Side-chain preferences of a minibinder against ribosomal protein S18-alanine N-acetyltransferase

The site on ribosomal protein S18-alanine N-acetyltransferase posed a problem of mixed chemistry. Aromatic side chains lay among acidic and basic ones, so a binder had to cover nonpolar surface while accommodating charges of both signs, which are costly to remove from water.

Target sequence: METFRIRLARTDDIPALAAIDAECFSEPWSESGFADFLSGDSAVCAVAEEDGQVVGYAGMLVSFGDGDITNIAVTAGYRRRGIASGLIRGLKRTPGVTRLFLEVRESNAGARALYEREGFVIDGRRRNFYSHPREDAVLMSLCCGGNGDTLCCPDGQQ

Starting minibinder, 84 residues: MSLRMKLLKIKPLAGRVIYYLSIGENKISDEVLEKFEELHKKGDYEKLLEAFKEILENAEKYGISEEKAKKISKLVKKMEEVMK

Predicted structure:
Amino acid sequence: METFRIRLARTDDIPALAAIDAECFSEPWSESGFADFLSGDSAVCAVAEEDGQVVGYAGMLVSFGDGDITNIAVTAGYRRRGIASGLIRGLKRTPGVTRLFLEVRESNAGARALYEREGFVIDGRRRNFYSHPREDAVLMSLCCGGNGDTLCCPDGQQ
Amino acid sequence: MSLRMKLLKIKPLAGRVIYYLSIGENKISDEVLEKFEELHKKGDYEKLLEAFKEILENAEKYGISEEKAKKISKLVKKMEEVMK
Repeated sequence: METFRIRLARTDDIPALAAIDAECFSEPWSESGFADFLSGDSAVCAVAEEDGQVVGYAGMLVSFGDGDITNIAVTAGYRRRGIASGLIRGLKRTPGVTRLFLEVRESNAGARALYEREGFVIDGRRRNFYSHPREDAVLMSLCCGGNGDTLCCPDGQQ
Repeated sequence: MSLRMKLLKIKPLAGRVIYYLSIGENKISDEVLEKFEELHKKGDYEKLLEAFKEILENAEKYGISEEKAKKISKLVKKMEEVMK
């Protein structure tokens, strides 16, 4: 039985989101950054909650059926428990979304393995996309449509 | 809308247009796509938007399907709205 659950973020989650981001990234979003993000009409943010505590989140921006994942983070001590997978699956269920997209550092083998396990495929590369250190990004996407979304794949994959 | 929110919205929209131009069959050279990626990295969205509009105006010449052109057109219109 999973000990965490996935729900949509609320504005009172913002301090927890910023704290997780500060733990997980060298250039974290501030509370005002999360407030701006959550106030947008295209933003979707899922949180993972365990024992009343937010332990992870995933955010994306949706436009015309495309969900561009902006961040995925899980607090230390709660990793490798399926939380990141649960967050991704939560984003997949967003009404109207037929594809998910993300960028990941080429060197981030753990994240890439997770995304491949969830069904993401590699669609390309952006050279020197990241800094500190400078590194390529791997572009990945996932078709998340059902029977009604017959064109969930790129134009070249009918 | 704050400048920060505009940048948050415009970056994935531009990236999405480049993605649809980079997949499938079309007559857009790798050199042109690399230029788009460079502009995207620099955040020069005014030049990107101008280039995307030119491609849409000449979609048949670039071998872009009607379905893909419709999708890109919607994204470009949203970019224009965000940038105004």

All structures and outcomes described here were computed, with effects judged at the modelled interface, and none was measured. In each trial, a script made one swap in the best binder so far, called the parent sequence.

In trial 1, the K71R variant was predicted to bind more weakly than the parent sequence. Binder Lys71, in helix 4, had rested against target Phe64, hydrogen-bonded to its backbone and formed a salt bridge with target Asp66. Arginine kept the charge, but the variant could not be placed reliably on the target. Its broader guanidinium group may have fitted less well, and lysine was retained.

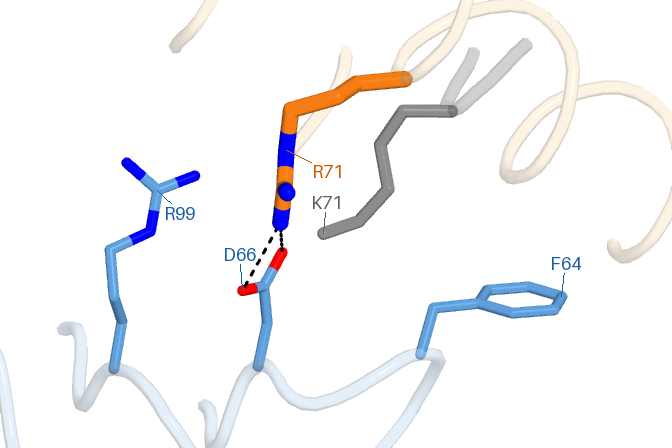
The K71R swap near target Phe64, Asp66 and Arg99, with the old side chain in gray, the new one in orange and target residues in blue. Only one of the repeated predictions is pictured each time, with dashes for its possible hydrogen bonds; the text counts only contacts that most of the models share.

With H40L in place in trial 2, predicted binding rose sharply. Binder His40, in helix 2, had only grazed target Arg126, whereas leucine settled against it. Arginine has a hydrocarbon stretch beneath its charged tip, and a nonpolar neighbor probably suited that surface better than the polar histidine ring. H40L was carried forward into the parent sequence.

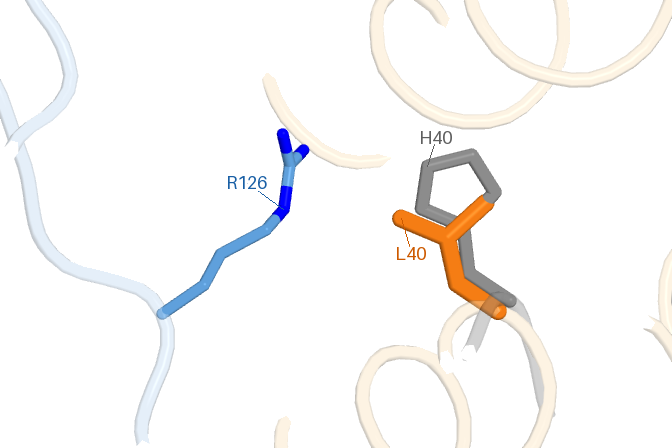
The H40L swap beside target Arg126.

Trial 3 introduced E37L, which left the parent sequence by far the better predicted binder. Binder Glu37, also in helix 2, had lain against target Arg126 and formed a salt bridge with it. Leucine could not supply that charge pairing, a likely reason why the variant had no dependable binding arrangement. The swap was dropped.

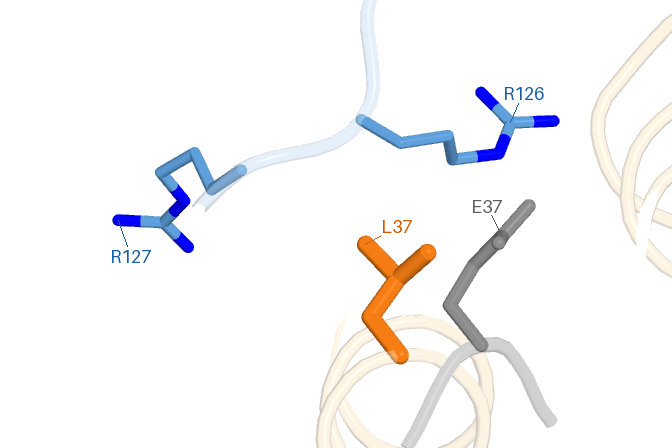
The E37L swap with target Arg126 and Arg127.

In trial 4, the Y19F variant and the parent sequence were predicted to bind about equally. Binder Tyr19, in helix 1, had hydrogen-bonded to target Arg99 and contacted target Phe101 and Asp123. Phenylalanine lost the hydrogen bond but lay against all of these residues. Elsewhere, binder Glu67 met target Leu151, and binder Arg16 pressed against target Asp68 while nearing the like charge of target Arg126. The ring appeared able to serve without its hydroxyl, but with no gain, tyrosine stayed.

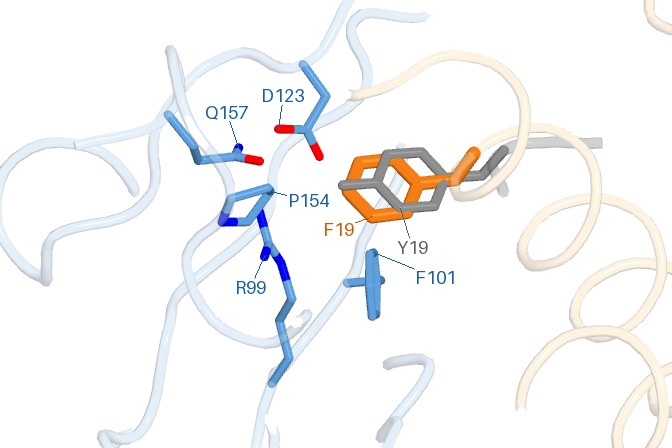
The Y19F swap among target Arg99, Phe101, Asp123, Pro154 and Gln157.

With E25S in trial 5, computed binding stayed roughly level. Neither glutamate nor serine at this binder loop position made lasting contact with the target, which probably explained why a shorter, uncharged side chain mattered little. The parent sequence was unchanged.

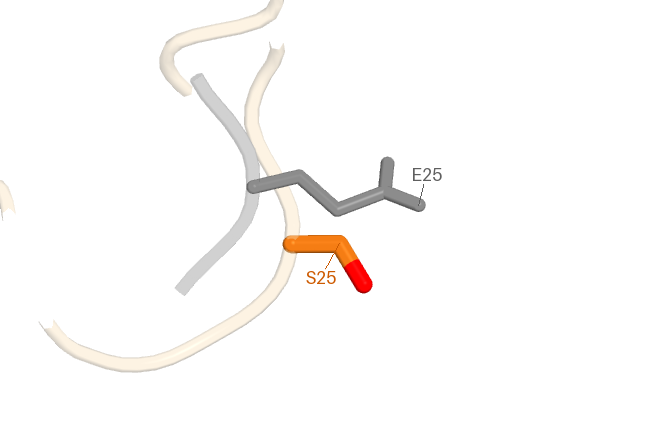
The E25S swap, with no target residue near enough to be drawn.

Trial 6 introduced G24D, and the variant approximately matched the parent sequence in predicted binding. Binder Gly24, in the same loop, had brushed target Gln157, and aspartate made similarly faint contact with target Leu151. Binder Met5 and Arg16 gained close contacts with target Trp29 and Asp68, respectively, without evident benefit. The swap was not kept.

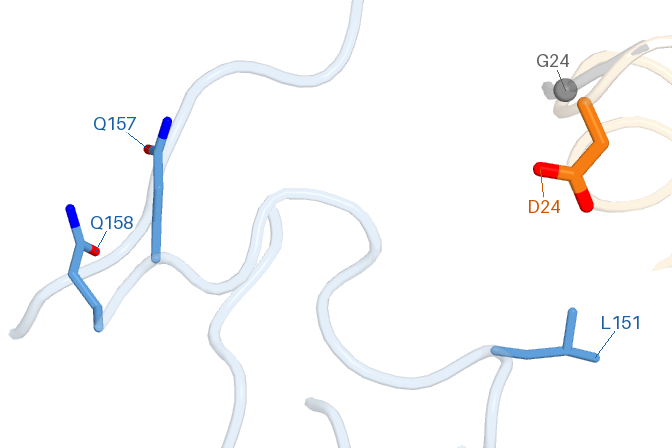
The G24D swap near target Leu151, Gln157 and Gln158.

In trial 7, the E37W variant was predicted to bind far more weakly than the parent sequence. The swap removed the salt bridge from binder Glu37 to target Arg126, and no trustworthy complex emerged. Tryptophan can stack against arginine, but here that possibility did not appear to make up for the missing carboxylate. Glutamate was retained.

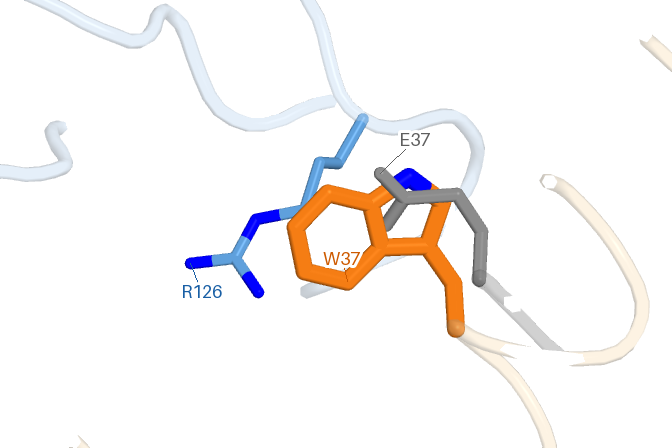
The E37W swap beside target Arg126.

With L13Q in place in trial 8, modelled binding fell steeply. Binder Leu13, in helix 1, had made only glancing contact with target Ser63, yet the variant's position on the target became uncertain. The contacts did not explain so large a loss. Leucine may have supported the binder's own fold in a way that polar glutamine could not, and it was kept.

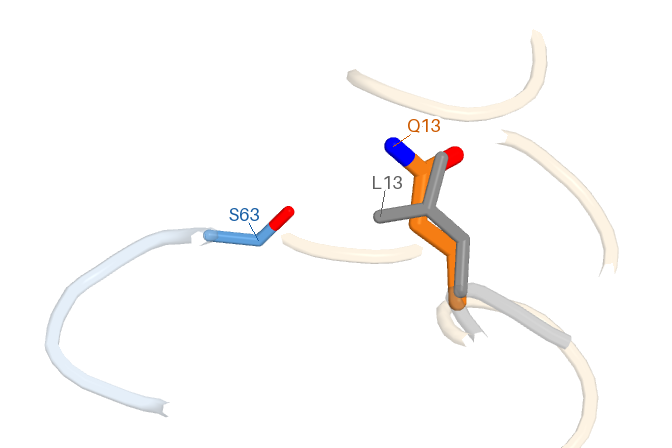
The L13Q swap near target Ser63.

Trial 9 introduced R16E, and the parent sequence remained much the stronger binder in the prediction. Binder Arg16, in helix 1, had lain against target Asp66 and Phe101 and formed a salt bridge with target Asp68. The variant gave no reliable contacts to inspect, but a negative charge facing these aspartates would be expected to replace attraction with repulsion.

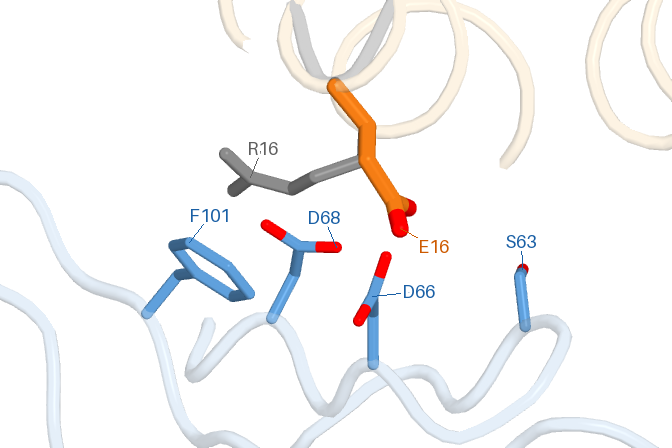
The R16E variant laid onto the parent's pose, with target Ser63, Asp66, Asp68 and Phe101.

In trial 10, the R16F variant had far weaker predicted binding than the parent sequence. Phenylalanine might in principle have kept the contact with target Phe101, but it could not pair with target Asp68, and the binding mode was left unresolved. The loss with a neutral residue suggested that bulk alone could not replace arginine. The swap was discarded.

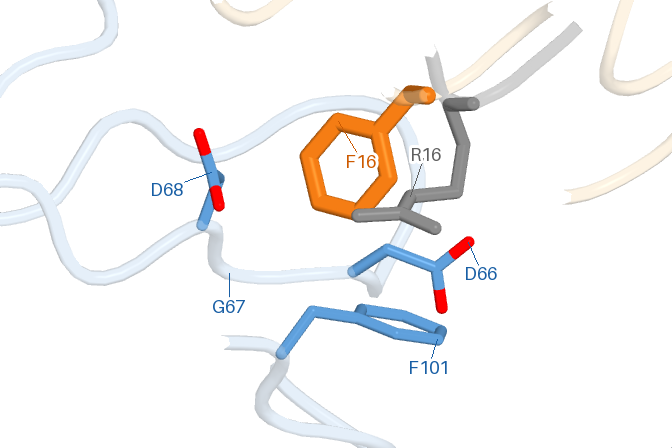
The R16F swap with target Asp66, Gly67, Asp68 and Phe101.

With L40A in trial 11, predicted binding dropped a long way. Binder Leu40 had rested on target Arg126, while the alanine variant found no convincing placement. A methyl group was probably too short to cover that surface. Together with the histidine result, this suggested a need for both reach and nonpolar character, and leucine stayed.

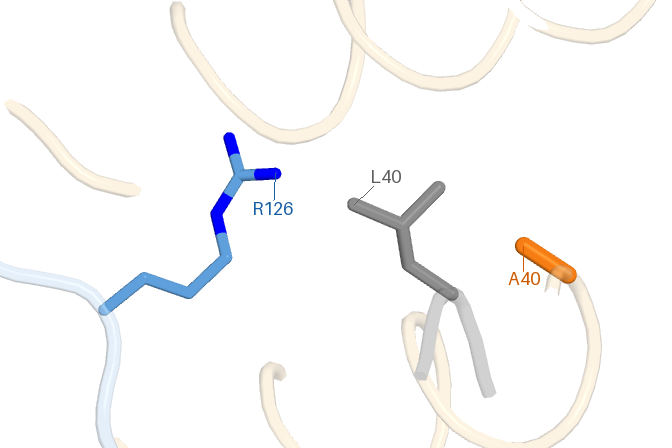
The L40A swap beside target Arg126.

Trial 12 introduced E37K, which left the parent sequence far ahead in computed binding. Lysine put a positive charge where binder Glu37 had paired with target Arg126, and the complex could not be modelled with confidence. Repulsion may have contributed, although the neutral replacements suggested that losing the salt bridge was damaging enough.

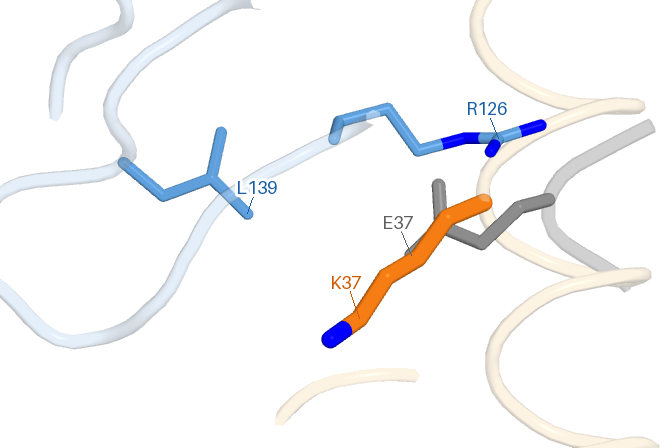
The E37K swap with target Arg126 and Leu139.

In trial 13, the E37M variant was predicted to bind much less tightly than the parent sequence. Methionine is flexible and close to glutamate in size, but it offered target Arg126 no opposite charge, and the variant's placement was doubtful. Poor shape alone thus seemed an unlikely cause of the losses at binder position 37. The swap was set aside.

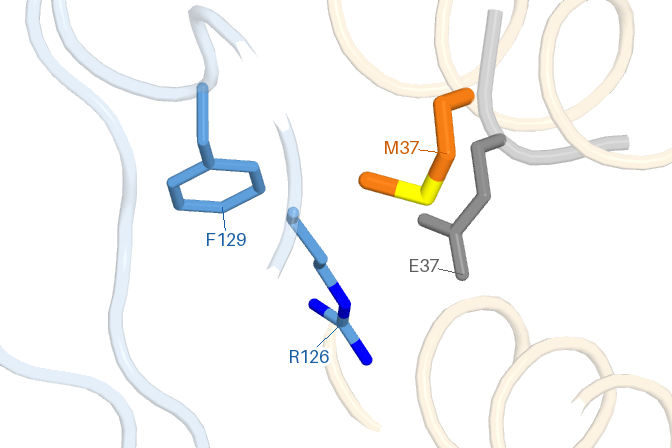
The E37M swap with target Arg126 and Phe129.

With L13Y in place in trial 14, predicted binding fell heavily. Tyrosine gave no well-defined complex, and the marginal contact between binder Leu13 and target Ser63 again offered little explanation. Both glutamine and tyrosine added polarity and changed the shape, so either may have disturbed the binder's internal packing. Leucine was retained.

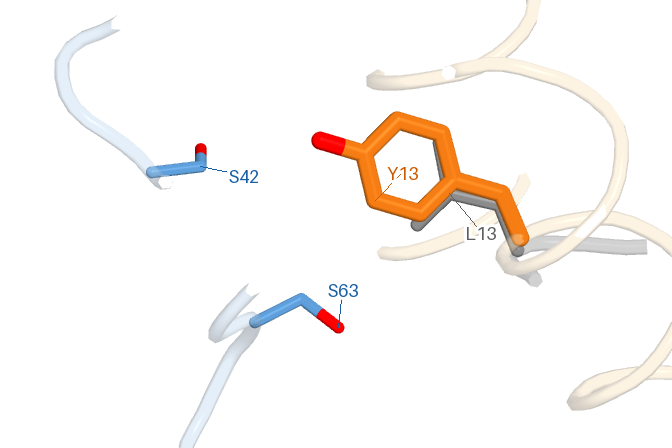
The L13Y swap near target Ser42 and Ser63.

Trial 15 introduced R16D, and the parent sequence kept a wide lead in predicted binding. Aspartate lacked both the length that had brought binder Arg16 against target Phe101 and the positive charge that had paired it with target Asp68. Its own contacts could not be established, but like glutamate it was probably ill suited to this acidic patch.

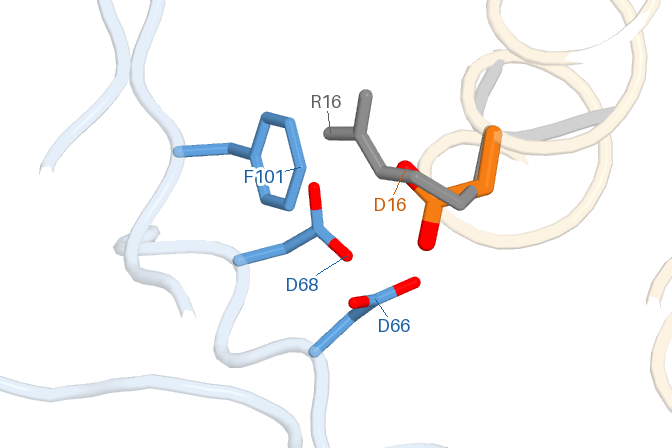
The R16D variant laid onto the parent's pose, with target Asp66, Asp68 and Phe101.

In trial 16, the E37F variant was computed to bind far more weakly than the parent sequence. The salt bridge to target Arg126 was no longer possible, and the variant had no credible bound orientation. As with tryptophan, an aromatic ring seemed a poor substitute for a negative charge, so binder Glu37 remained.

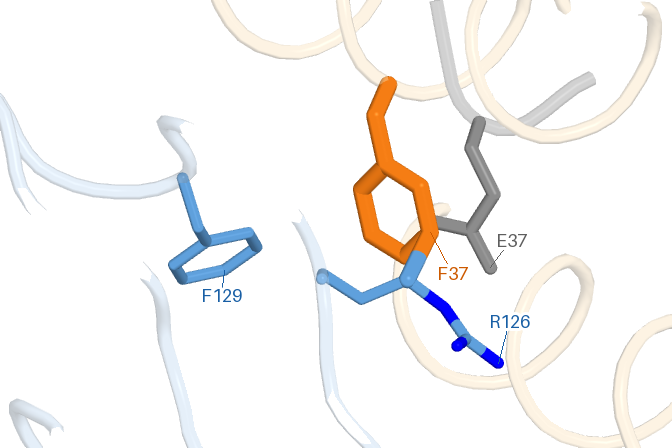
The E37F swap with target Arg126 and Phe129.

Trial 17 introduced I23T, and the variant was predicted to outperform the parent sequence by a large margin. Binder Ile23, in a loop, had leaned on target Gln157, whereas threonine made no persistent target contact, and the binder shifted on the site. Binder Arg4 came against target Glu27, binder Lys11 gained a salt bridge with target Glu103, and binder Pro12 exchanged target Asp68 for Leu61. Binder Met5 and Leu8 lost their contacts with target Asp36 and Phe37, respectively. The benefit therefore seemed indirect, with the smaller, more polar residue perhaps freeing helix 1 to seat more favorably. I23T was carried forward.

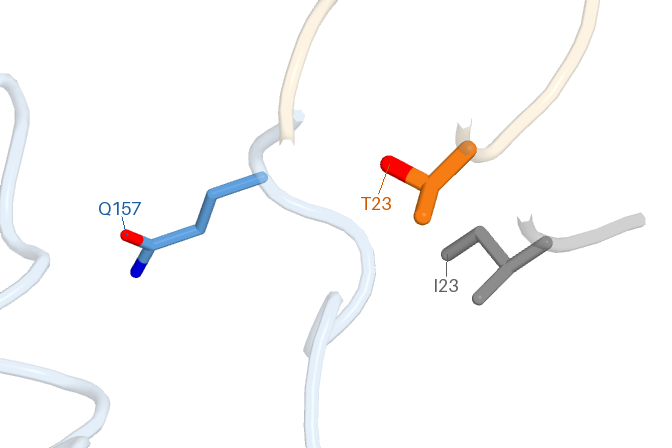
The I23T swap near target Gln157.

The best design overall was H40L+I23T, which gave a confidently modelled interface and was predicted to bind far better than the starting minibinder.

Final sequence: MSLRMKLLKIKPLAGRVIYYLSTGENKISDEVLEKFEELLKKGDYEKLLEAFKEILENAEKYGISEEKAKKISKLVKKMEEVMK

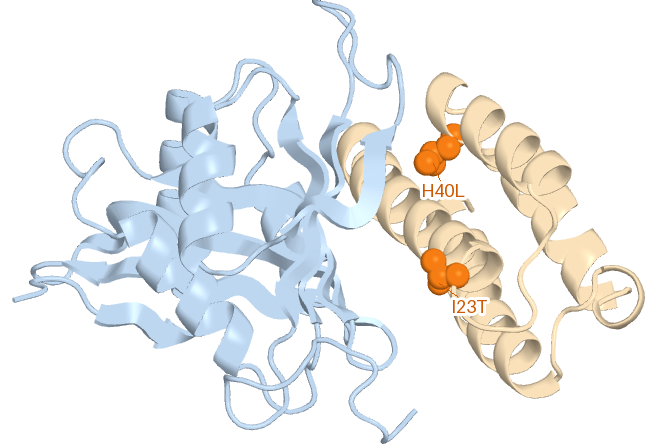
The whole final complex, with the target in pale blue, the binder in pale orange and the side chains changed by H40L+I23T as orange spheres.

The predictions favored a binder that met the target's charged patches with opposite charges and added nonpolar contact nearby. Target Arg126 was best served by glutamate at binder position 37 and leucine at position 40, which in the final complex also reached target Phe129. Binder position 16 favored arginine, which ultimately formed salt bridges with target Asp66 and Asp68 while lying against Phe101. Lysine was preferred to arginine at binder position 71, beside target Phe64, and either tyrosine or phenylalanine served at position 19. The final interface also placed binder Arg4, Met5 and Leu8 on target Trp29, binder Lys11 on target Glu103, and binder Tyr20, Lys74 and Leu75 on target Phe64, although these positions were never varied.

Away from the main contacts, the predictions favored leucine at binder position 13 and threonine over isoleucine at position 23, and were indifferent to the swaps tried at 24 and 25. They argued against removing or reversing the charge at 16 or 37, shortening Leu40 to alanine, and treating Leu13 as replaceable merely because it scarcely met the target.